Mutating a nanobody against a Maribacter DUF2383 protein

The target is a DUF2383 domain-containing protein from Maribacter: MNAANQFNKTYNRLYQISEKSAHLLYVLEQLLDRMDYRLSKNLRLKQRYSNVHKFYVEITTELKKLKMVHGCSTSLCRPPAKQWIDIQELFSAQSMLEIEHLLQVATYEQLQQYDQLLGTTDIPCNLANVLHLQRNQIHTDLYNYDT

The starting nanobody, numbered straight along its chain, is: QVQLQESGGGLVQAGGSLRLSCAASGGRGLFIAMAWFRQAPGKAREFAAGIDLNDGDTDYEDSVKGRFTISRDNAKNTMYLQMNSLKPEDTAVYYCAAGYYPGLFGDYREDRYNYWGKGTQVTVSS

This is the structural model for those sequences.
Amino acid sequence: MNAANQFNKTYNRLYQISEKSAHLLYVLEQLLDRMDYRLSKNLRLKQRYSNVHKFYVEITTELKKLKMVHGCSTSLCRPPAKQWIDIQELFSAQSMLEIEHLLQVATYEQLQQYDQLLGTTDIPCNLANVLHLQRNQIHTDLYNYDT
Amino acid sequence: QVQLQESGGGLVQAGGSLRLSCAASGGRGLFIAMAWFRQAPGKAREFAAGIDLNDGDTDYEDSVKGRFTISRDNAKNTMYLQMNSLKPEDTAVYYCAAGYYPGLFGDYREDRYNYWGKGTQVTVSS
Repeated sequence: MNAANQFNKTYNRLYQISEKSAHLLYVLEQLLDRMDYRLSKNLRLKQRYSNVHKFYVEITTELKKLKMVHGCSTSLCRPPAKQWIDIQELFSAQSMLEIEHLLQVATYEQLQQYDQLLGTTDIPCNLANVLHLQRNQIHTDLYNYDT
Repeated sequence: QVQLQESGGGLVQAGGSLRLSCAASGGRGLFIAMAWFRQAPGKAREFAAGIDLNDGDTDYEDSVKGRFTISRDNAKNTMYLQMNSLKPEDTAVYYCAAGYYPGLFGDYREDRYNYWGKGTQVTVSS
């Protein structure tokens, strides 16, 4: 009452982070692949892609651990995906400033999801440690855009 | 651009075997997951088999479990589907799919895969 309800909340919130991270990977891949010179030369964009990929693999590892310990019904393990970056708006952008602004908004939303999960009662310590390290890097990346 | 190319389809008699291949090219090569979907005539495309590229975990639709084996060749960036004990019900177009969603969370819906091949026909005769 309990332990099962707390597990489901932690699992669902982590799963939502994983879905947004997977979508962000796709968006970054499309930006890097649809290259004009302004995007393909952006070392920050390439570094963010690499970090998001690493973080996503770590998150899916933690989701597997949670699933192994507690099991999961199909309805609990498969919340609906929600798109939060408009791909058409992103690719219609005329300048690097517009692209960076859209990514900054996405990064801020990502941080809010991490903070929500980290505030979950009885979050496993090992999971919290992983998320704190990722959150700190994402936060640093956000302020580096703002220089 | 990421491109997926299937091969190995064809006509086979019931009880026979086929091995499908999916070669991935382009992109960054950082997919988390690959899968095989199939679409029988007049039916929706459905999940058949999937593999997590980070740890090698696999999963299968119940109707193919024990008969189909998904695997990969890391050196060639190629995924395989070994299909044994084929039945007429296995007749379908088989599609390779790839993305960042590993499928181990019970969510093998088509909208979880970002990249798709054009499909290869498998026909199993009586």

Every structure and binding outcome here is a computed prediction, and nothing has been measured.

What happens when leucine 30, in the nanobody's CDR1 loop, is changed to arginine? Predicted binding stays about the same. Leu30 rests against the target's Tyr49 and His53, with a backbone hydrogen bond to the histidine, whereas Arg30 only grazes them. The starting design remains the current lead.

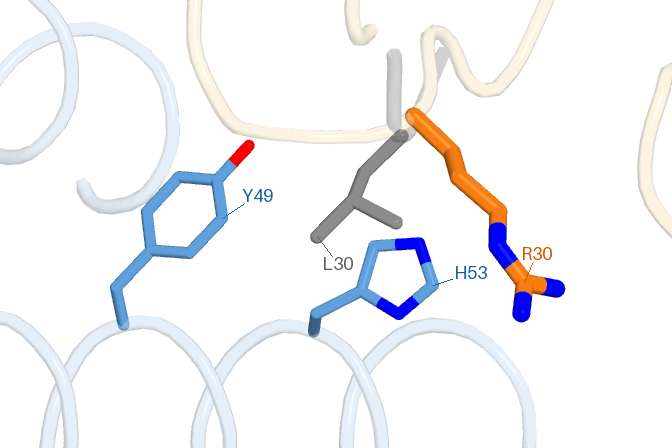
Leucine 30 to arginine near the target's Tyr49 and His53, with the old side chain gray, the new one orange and target residues blue. Dashes in these pictures mark polar contacts in a single prediction; the text follows the consensus of the predictions, so the two can differ.

How does asparagine 114 to histidine, in CDR3, fare? It makes no real difference to predicted binding. Both side chains lie against the target's Tyr26, so the ring seems to do much the same job as the amide. The mutation is not kept.

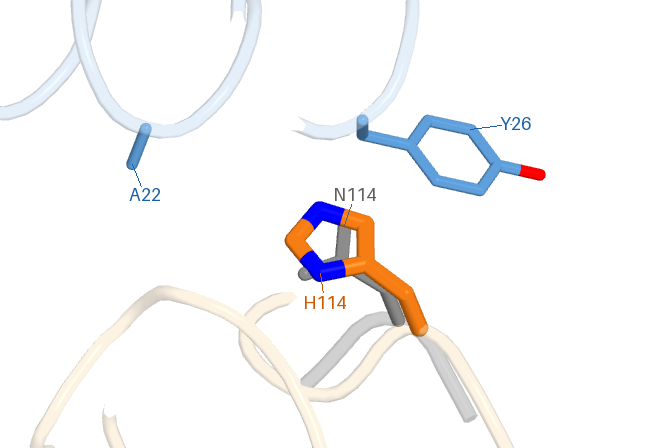
Asparagine 114 to histidine, with the target's Ala22 and Tyr26.

What about tyrosine 100 to arginine, also in CDR3? This is predicted to impair binding severely. Tyr100 nestles against the target's Ala22, Leu25 and Tyr26, hydrogen-bonds to Tyr49 and makes a backbone hydrogen bond with Tyr56. With arginine, the model cannot place the nanobody reliably. A flexible, charged chain is probably a poor substitute for a ring in this largely nonpolar spot.

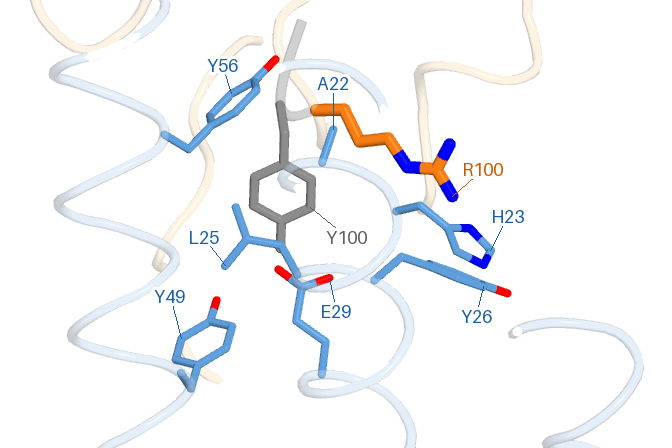
Tyrosine 100 to arginine among target residues including Ala22, Leu25, Tyr26 and Tyr49.

What comes of combining arginine 28 to leucine, tyrosine 100 to isoleucine and tyrosine 101 to tryptophan? The set is predicted to impair binding. In CDR1, Leu28 loses Arg28's hold on the target, including a salt bridge to Asp33. Ile100 still touches the target's Leu25 and Tyr26 but drops the tyrosine's hydrogen bonds, while Trp101 trades the target's Tyr15 for Ala22 and His23. The lost polar bonds may matter, though no single mutation can be blamed.

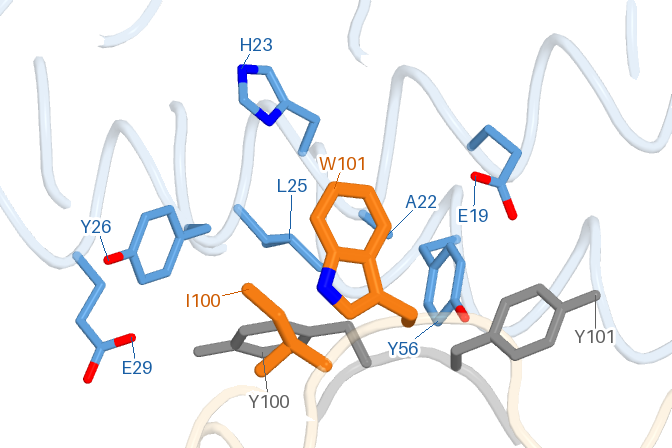
Tyrosine 100 to isoleucine and tyrosine 101 to tryptophan, near the target's Ala22, His23, Leu25 and Tyr26.

The next round joins asparagine 54 to proline, tyrosine 100 to isoleucine and asparagine 114 to aspartate: how does it do? Predicted binding falls sharply. Asn54, in CDR2, normally touches the target's Val57, and the other two meet its Tyr26, but the mutant has no dependable placement to inspect. Replacing Tyr100 is again a suspect, although it is not isolated here.

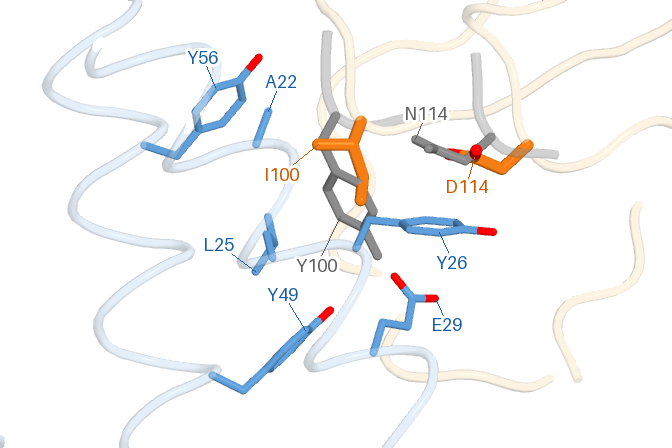
Tyrosine 100 to isoleucine and asparagine 114 to aspartate, with target residues including Leu25, Tyr26 and Tyr49.

What does proline 102 to serine do in CDR3? It is predicted to improve binding. Pro102 leans on the target's Thr60, whereas Ser102 forms a backbone hydrogen bond with the target's Tyr56. Removing proline's ring frees the backbone, which may let the loop settle better, even though the nanobody's Leu104 loses a hydrogen bond to the target's Lys67. This design becomes the current lead.

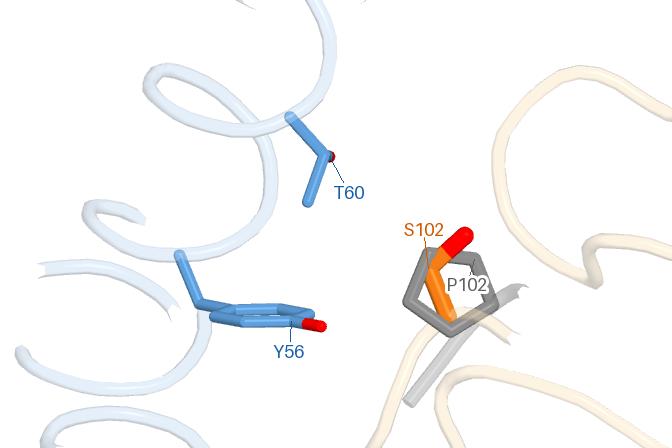
Proline 102 to serine beside the target's Tyr56 and Thr60.

With Ser102 in place, what does asparagine 114 to histidine do? Once more, predicted binding hardly moves. His114 simply takes over the contact with the target's Tyr26, and the current lead stands.

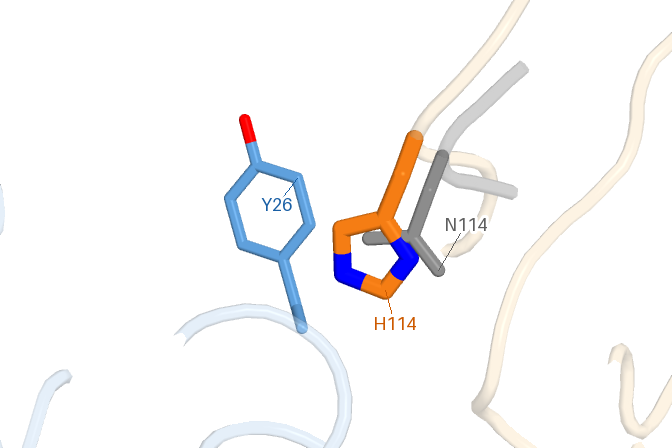
Asparagine 114 to histidine next to the target's Tyr26.

And leucine 30 to arginine on this background? The prediction is essentially unchanged. This time Arg30 preserves leucine's contacts with the target's Tyr49 and His53 and adds hydrogen bonding to His53. A richer set of contacts does not necessarily mean a better design, and the mutation is set aside.

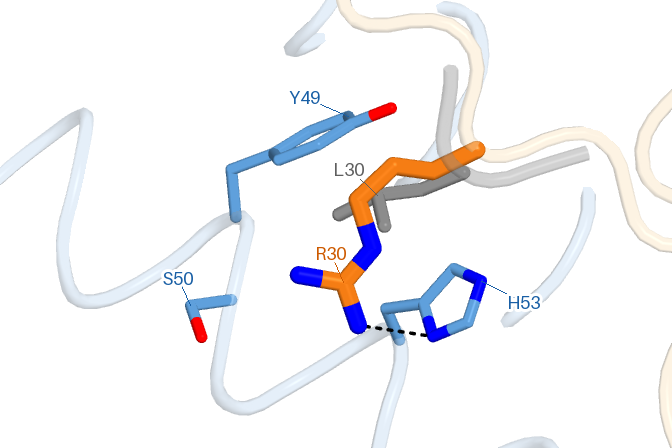
Leucine 30 to arginine, with the target's Tyr49, Ser50 and His53.

What follows from changing aspartate 52 to glutamate in CDR2? Binding is predicted to hold level. Asp52 forms a salt bridge with the target's Lys64, which the longer Glu52 does not maintain. The nanobody's Asp55 also pairs with that lysine, perhaps cushioning the loss. The current lead stays.

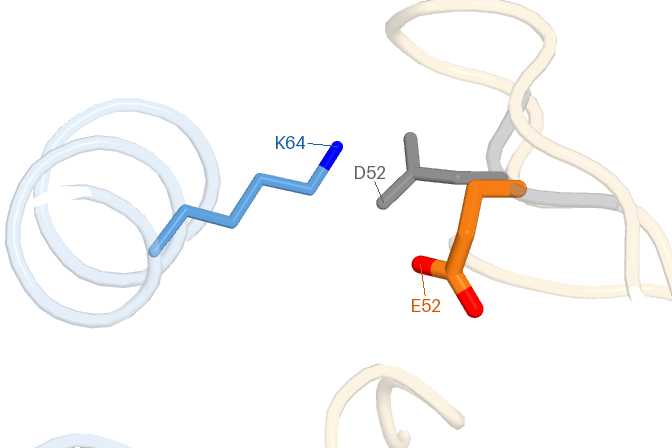
Aspartate 52 to glutamate near the target's Lys64.

How does the design respond to arginine 112 to proline, in CDR3? The mutation is predicted to impair binding greatly. Arg112 makes a salt bridge with the target's Glu19, while Pro112 has no lasting contact. Losing the charge pair is a likely cause, and proline may also strain the loop.

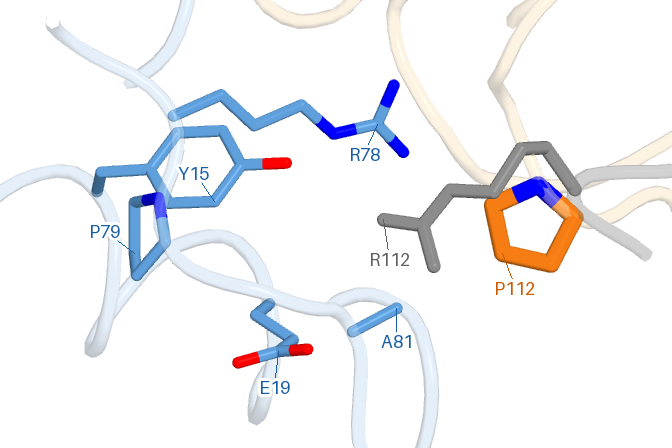
Arginine 112 to proline, with target residues including Tyr15, Glu19 and Arg78.

What if leucine 30 to arginine, glycine 103 to leucine and asparagine 114 to histidine arrive together? The combination is predicted to improve binding. Arg30 again adds hydrogen bonding to the target's His53, His114 sits against its Tyr26, and the nanobody's Val2 and Ile32 gain contact with the target's Glu29 and His53, respectively. Neither Gly103 nor Leu103 holds on to the target. Leucine might steady CDR3, but it is never tested alone, so the credit belongs to the group. All three mutations enter the current lead.

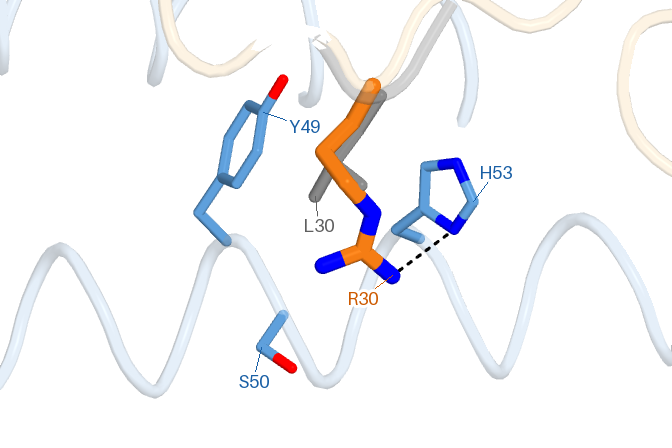
Leucine 30 to arginine beside the target's Tyr49, Ser50 and His53.

Does alanine 33 to serine, in CDR1, change anything? Predicted binding is much as before. Neither residue engages the target consistently, so the added hydroxyl has no evident partner there. Ala33 is retained.

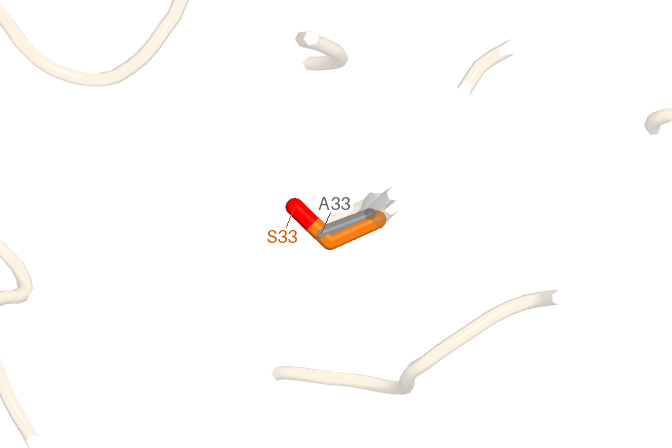
Alanine 33 to serine, with no target residue close enough to draw.

Where do arginine 28 to phenylalanine, aspartate 57 to tyrosine and serine 102 to valine take the design? They are predicted to impair binding heavily. In the current lead, Arg28 forms salt bridges with the target's Glu29 and Asp33, and Asp57 in CDR2 forms one with its Lys64. Phe28 loses touch with the target, and Tyr57 only brushes the lysine. Val102 keeps the backbone bond to the target's Tyr56, so the lost charge pairs are the likelier, though unproven, explanation.

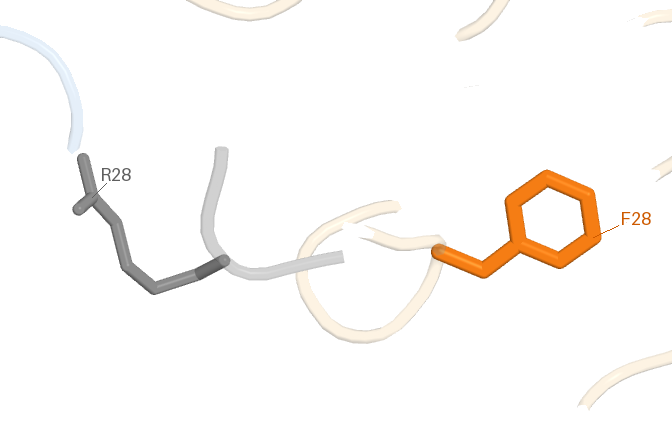
Arginine 28 to phenylalanine, with the old nanobody laid onto the new pose and no target residue near enough to draw.

How about isoleucine 32 to leucine, tyrosine 101 to histidine and phenylalanine 105 to aspartate? Together they are predicted to impair binding. Leu32 keeps contact with the target's Tyr56 but loses His53, while His101 touches the target's Glu19 and Ala22 just as Tyr101 does. Asp105 gives up the ring's contacts with the target's Tyr15 and Leu63 for a salt bridge to Lys67 and a backbone bond to Arg78. These polar links may not repay the lost nonpolar contact, but Arg30 also loses its hydrogen bonds, so the cause is unresolved.

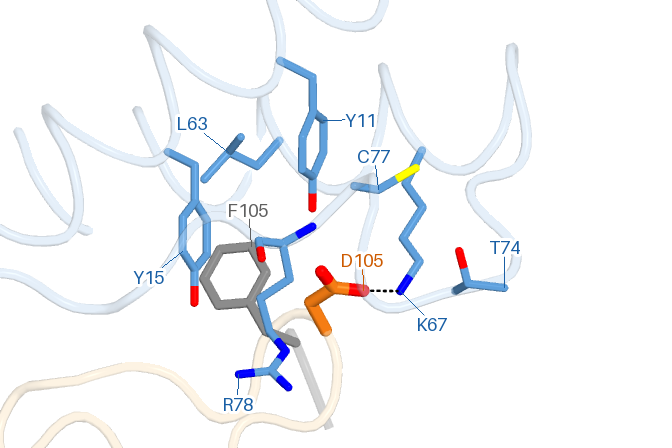
Phenylalanine 105 to aspartate among target residues including Tyr15, Leu63, Lys67 and Arg78.

What is the effect of arginine 112 to tryptophan? Binding is predicted to weaken. Trp112 finds the target's Arg78 and Pro80, but the salt bridge to Glu19 is gone. Since proline also does poorly here, the positive charge looks more useful than bulk.

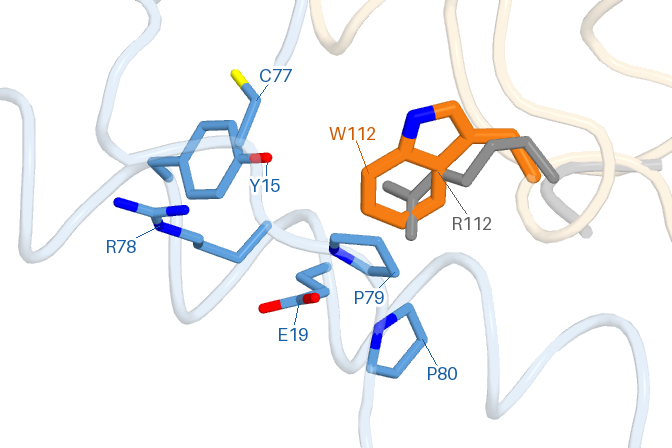
Arginine 112 to tryptophan, with target residues including Glu19, Arg78 and Pro80.

What does the model make of phenylalanine 31 to leucine, in CDR1? It predicts no clear change in binding. Phe31 only skims the target's His53, and Leu31 makes no stable contact, so little seems to be at stake. Some neighboring contacts slip without an evident cost, and Phe31 stays.

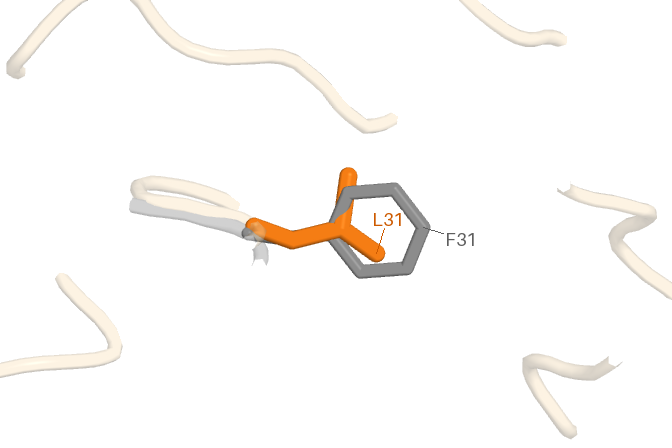
Phenylalanine 31 to leucine, with no target residue within drawing range.

How do glycine 27 to tryptophan, arginine 28 to proline and arginine 112 to glycine perform together? Predicted binding drops steeply. Trp27 presses against and hydrogen-bonds to the target's Glu29, which Gly27 hardly reaches. However, Pro28 forfeits the salt bridges to the target's Glu29 and Asp33, and Gly112 the one to Glu19. Losing both arginines plausibly outweighs the new contact, though their shares cannot be separated.

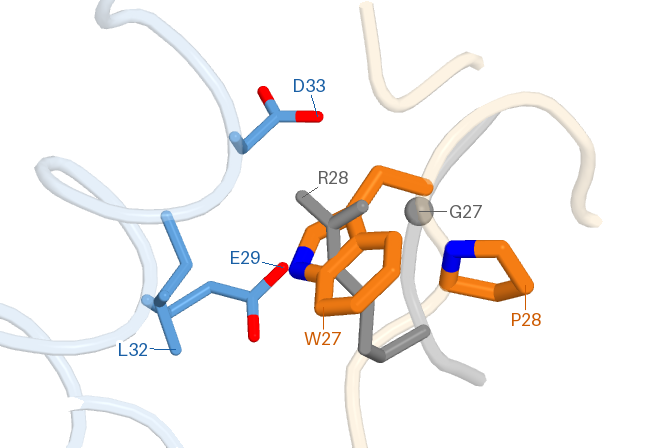
Arginine 28 to proline and glycine 27 to tryptophan near the target's Glu29, Leu32 and Asp33, with the old nanobody laid onto the new pose.

What happens with tyrosine 115 to threonine, at the end of CDR3? This is predicted to impair binding markedly. Tyr115 lies against the target's Tyr26 and hydrogen-bonds to its Gln30, and Thr115 does neither. Threonine has a hydroxyl too, but apparently lacks the reach and broad ring this site calls for.

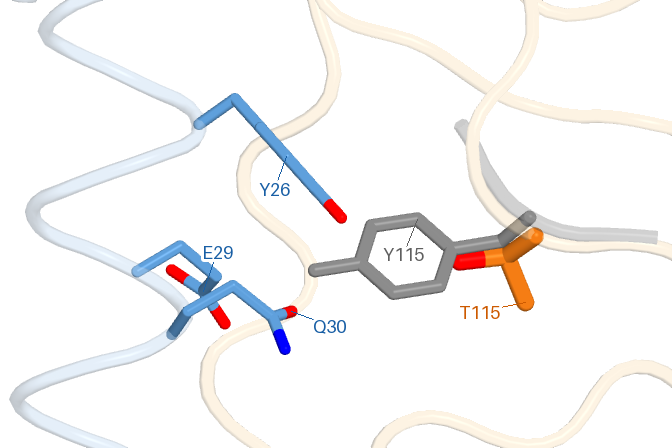
Tyrosine 115 to threonine, with the target's Tyr26, Glu29 and Gln30.

The best design overall carries leucine 30 to arginine, proline 102 to serine, glycine 103 to leucine and asparagine 114 to histidine. It is predicted to bind far better than the starting nanobody, and its interface is modelled with confidence.

Its sequence is: QVQLQESGGGLVQAGGSLRLSCAASGGRGRFIAMAWFRQAPGKAREFAAGIDLNDGDTDYEDSVKGRFTISRDNAKNTMYLQMNSLKPEDTAVYYCAAGYYSLLFGDYREDRYHYWGKGTQVTVSS

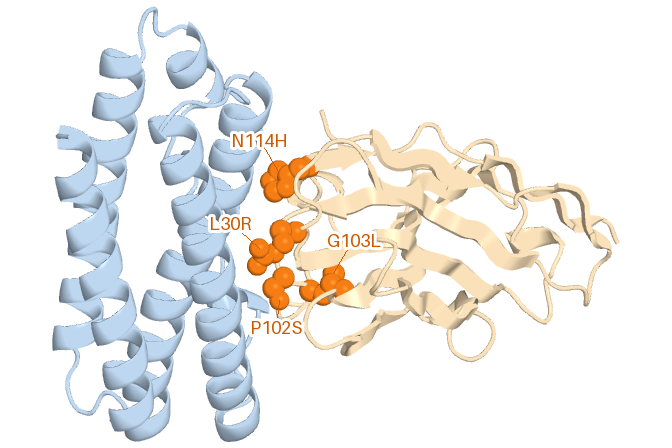
The final complex, with the target pale blue, the nanobody pale orange and the side chains that differ from the start as orange spheres.

So what does this target want from a binder? The predictions favor tyrosines at nanobody positions 100 and 115, each offering a ring to the target's Tyr26 and hydrogen bonds to nearby residues. They favor arginine at 112, opposite the target's Glu19, and serine over proline at 102, beside its Tyr56. On evidence from combined mutations only, they also favor Arg28 facing the target's Glu29 and Asp33, Phe105 against its Tyr15 and Leu63, and an acidic CDR2 near its Lys64. Arg30, Leu103 and His114 are supported as a set, while positions 31, 33 and 52 tolerate the modest swaps tried. The changes to avoid are those that remove the key rings or arginines, since fresh contacts elsewhere do not make up for them in any of these predictions.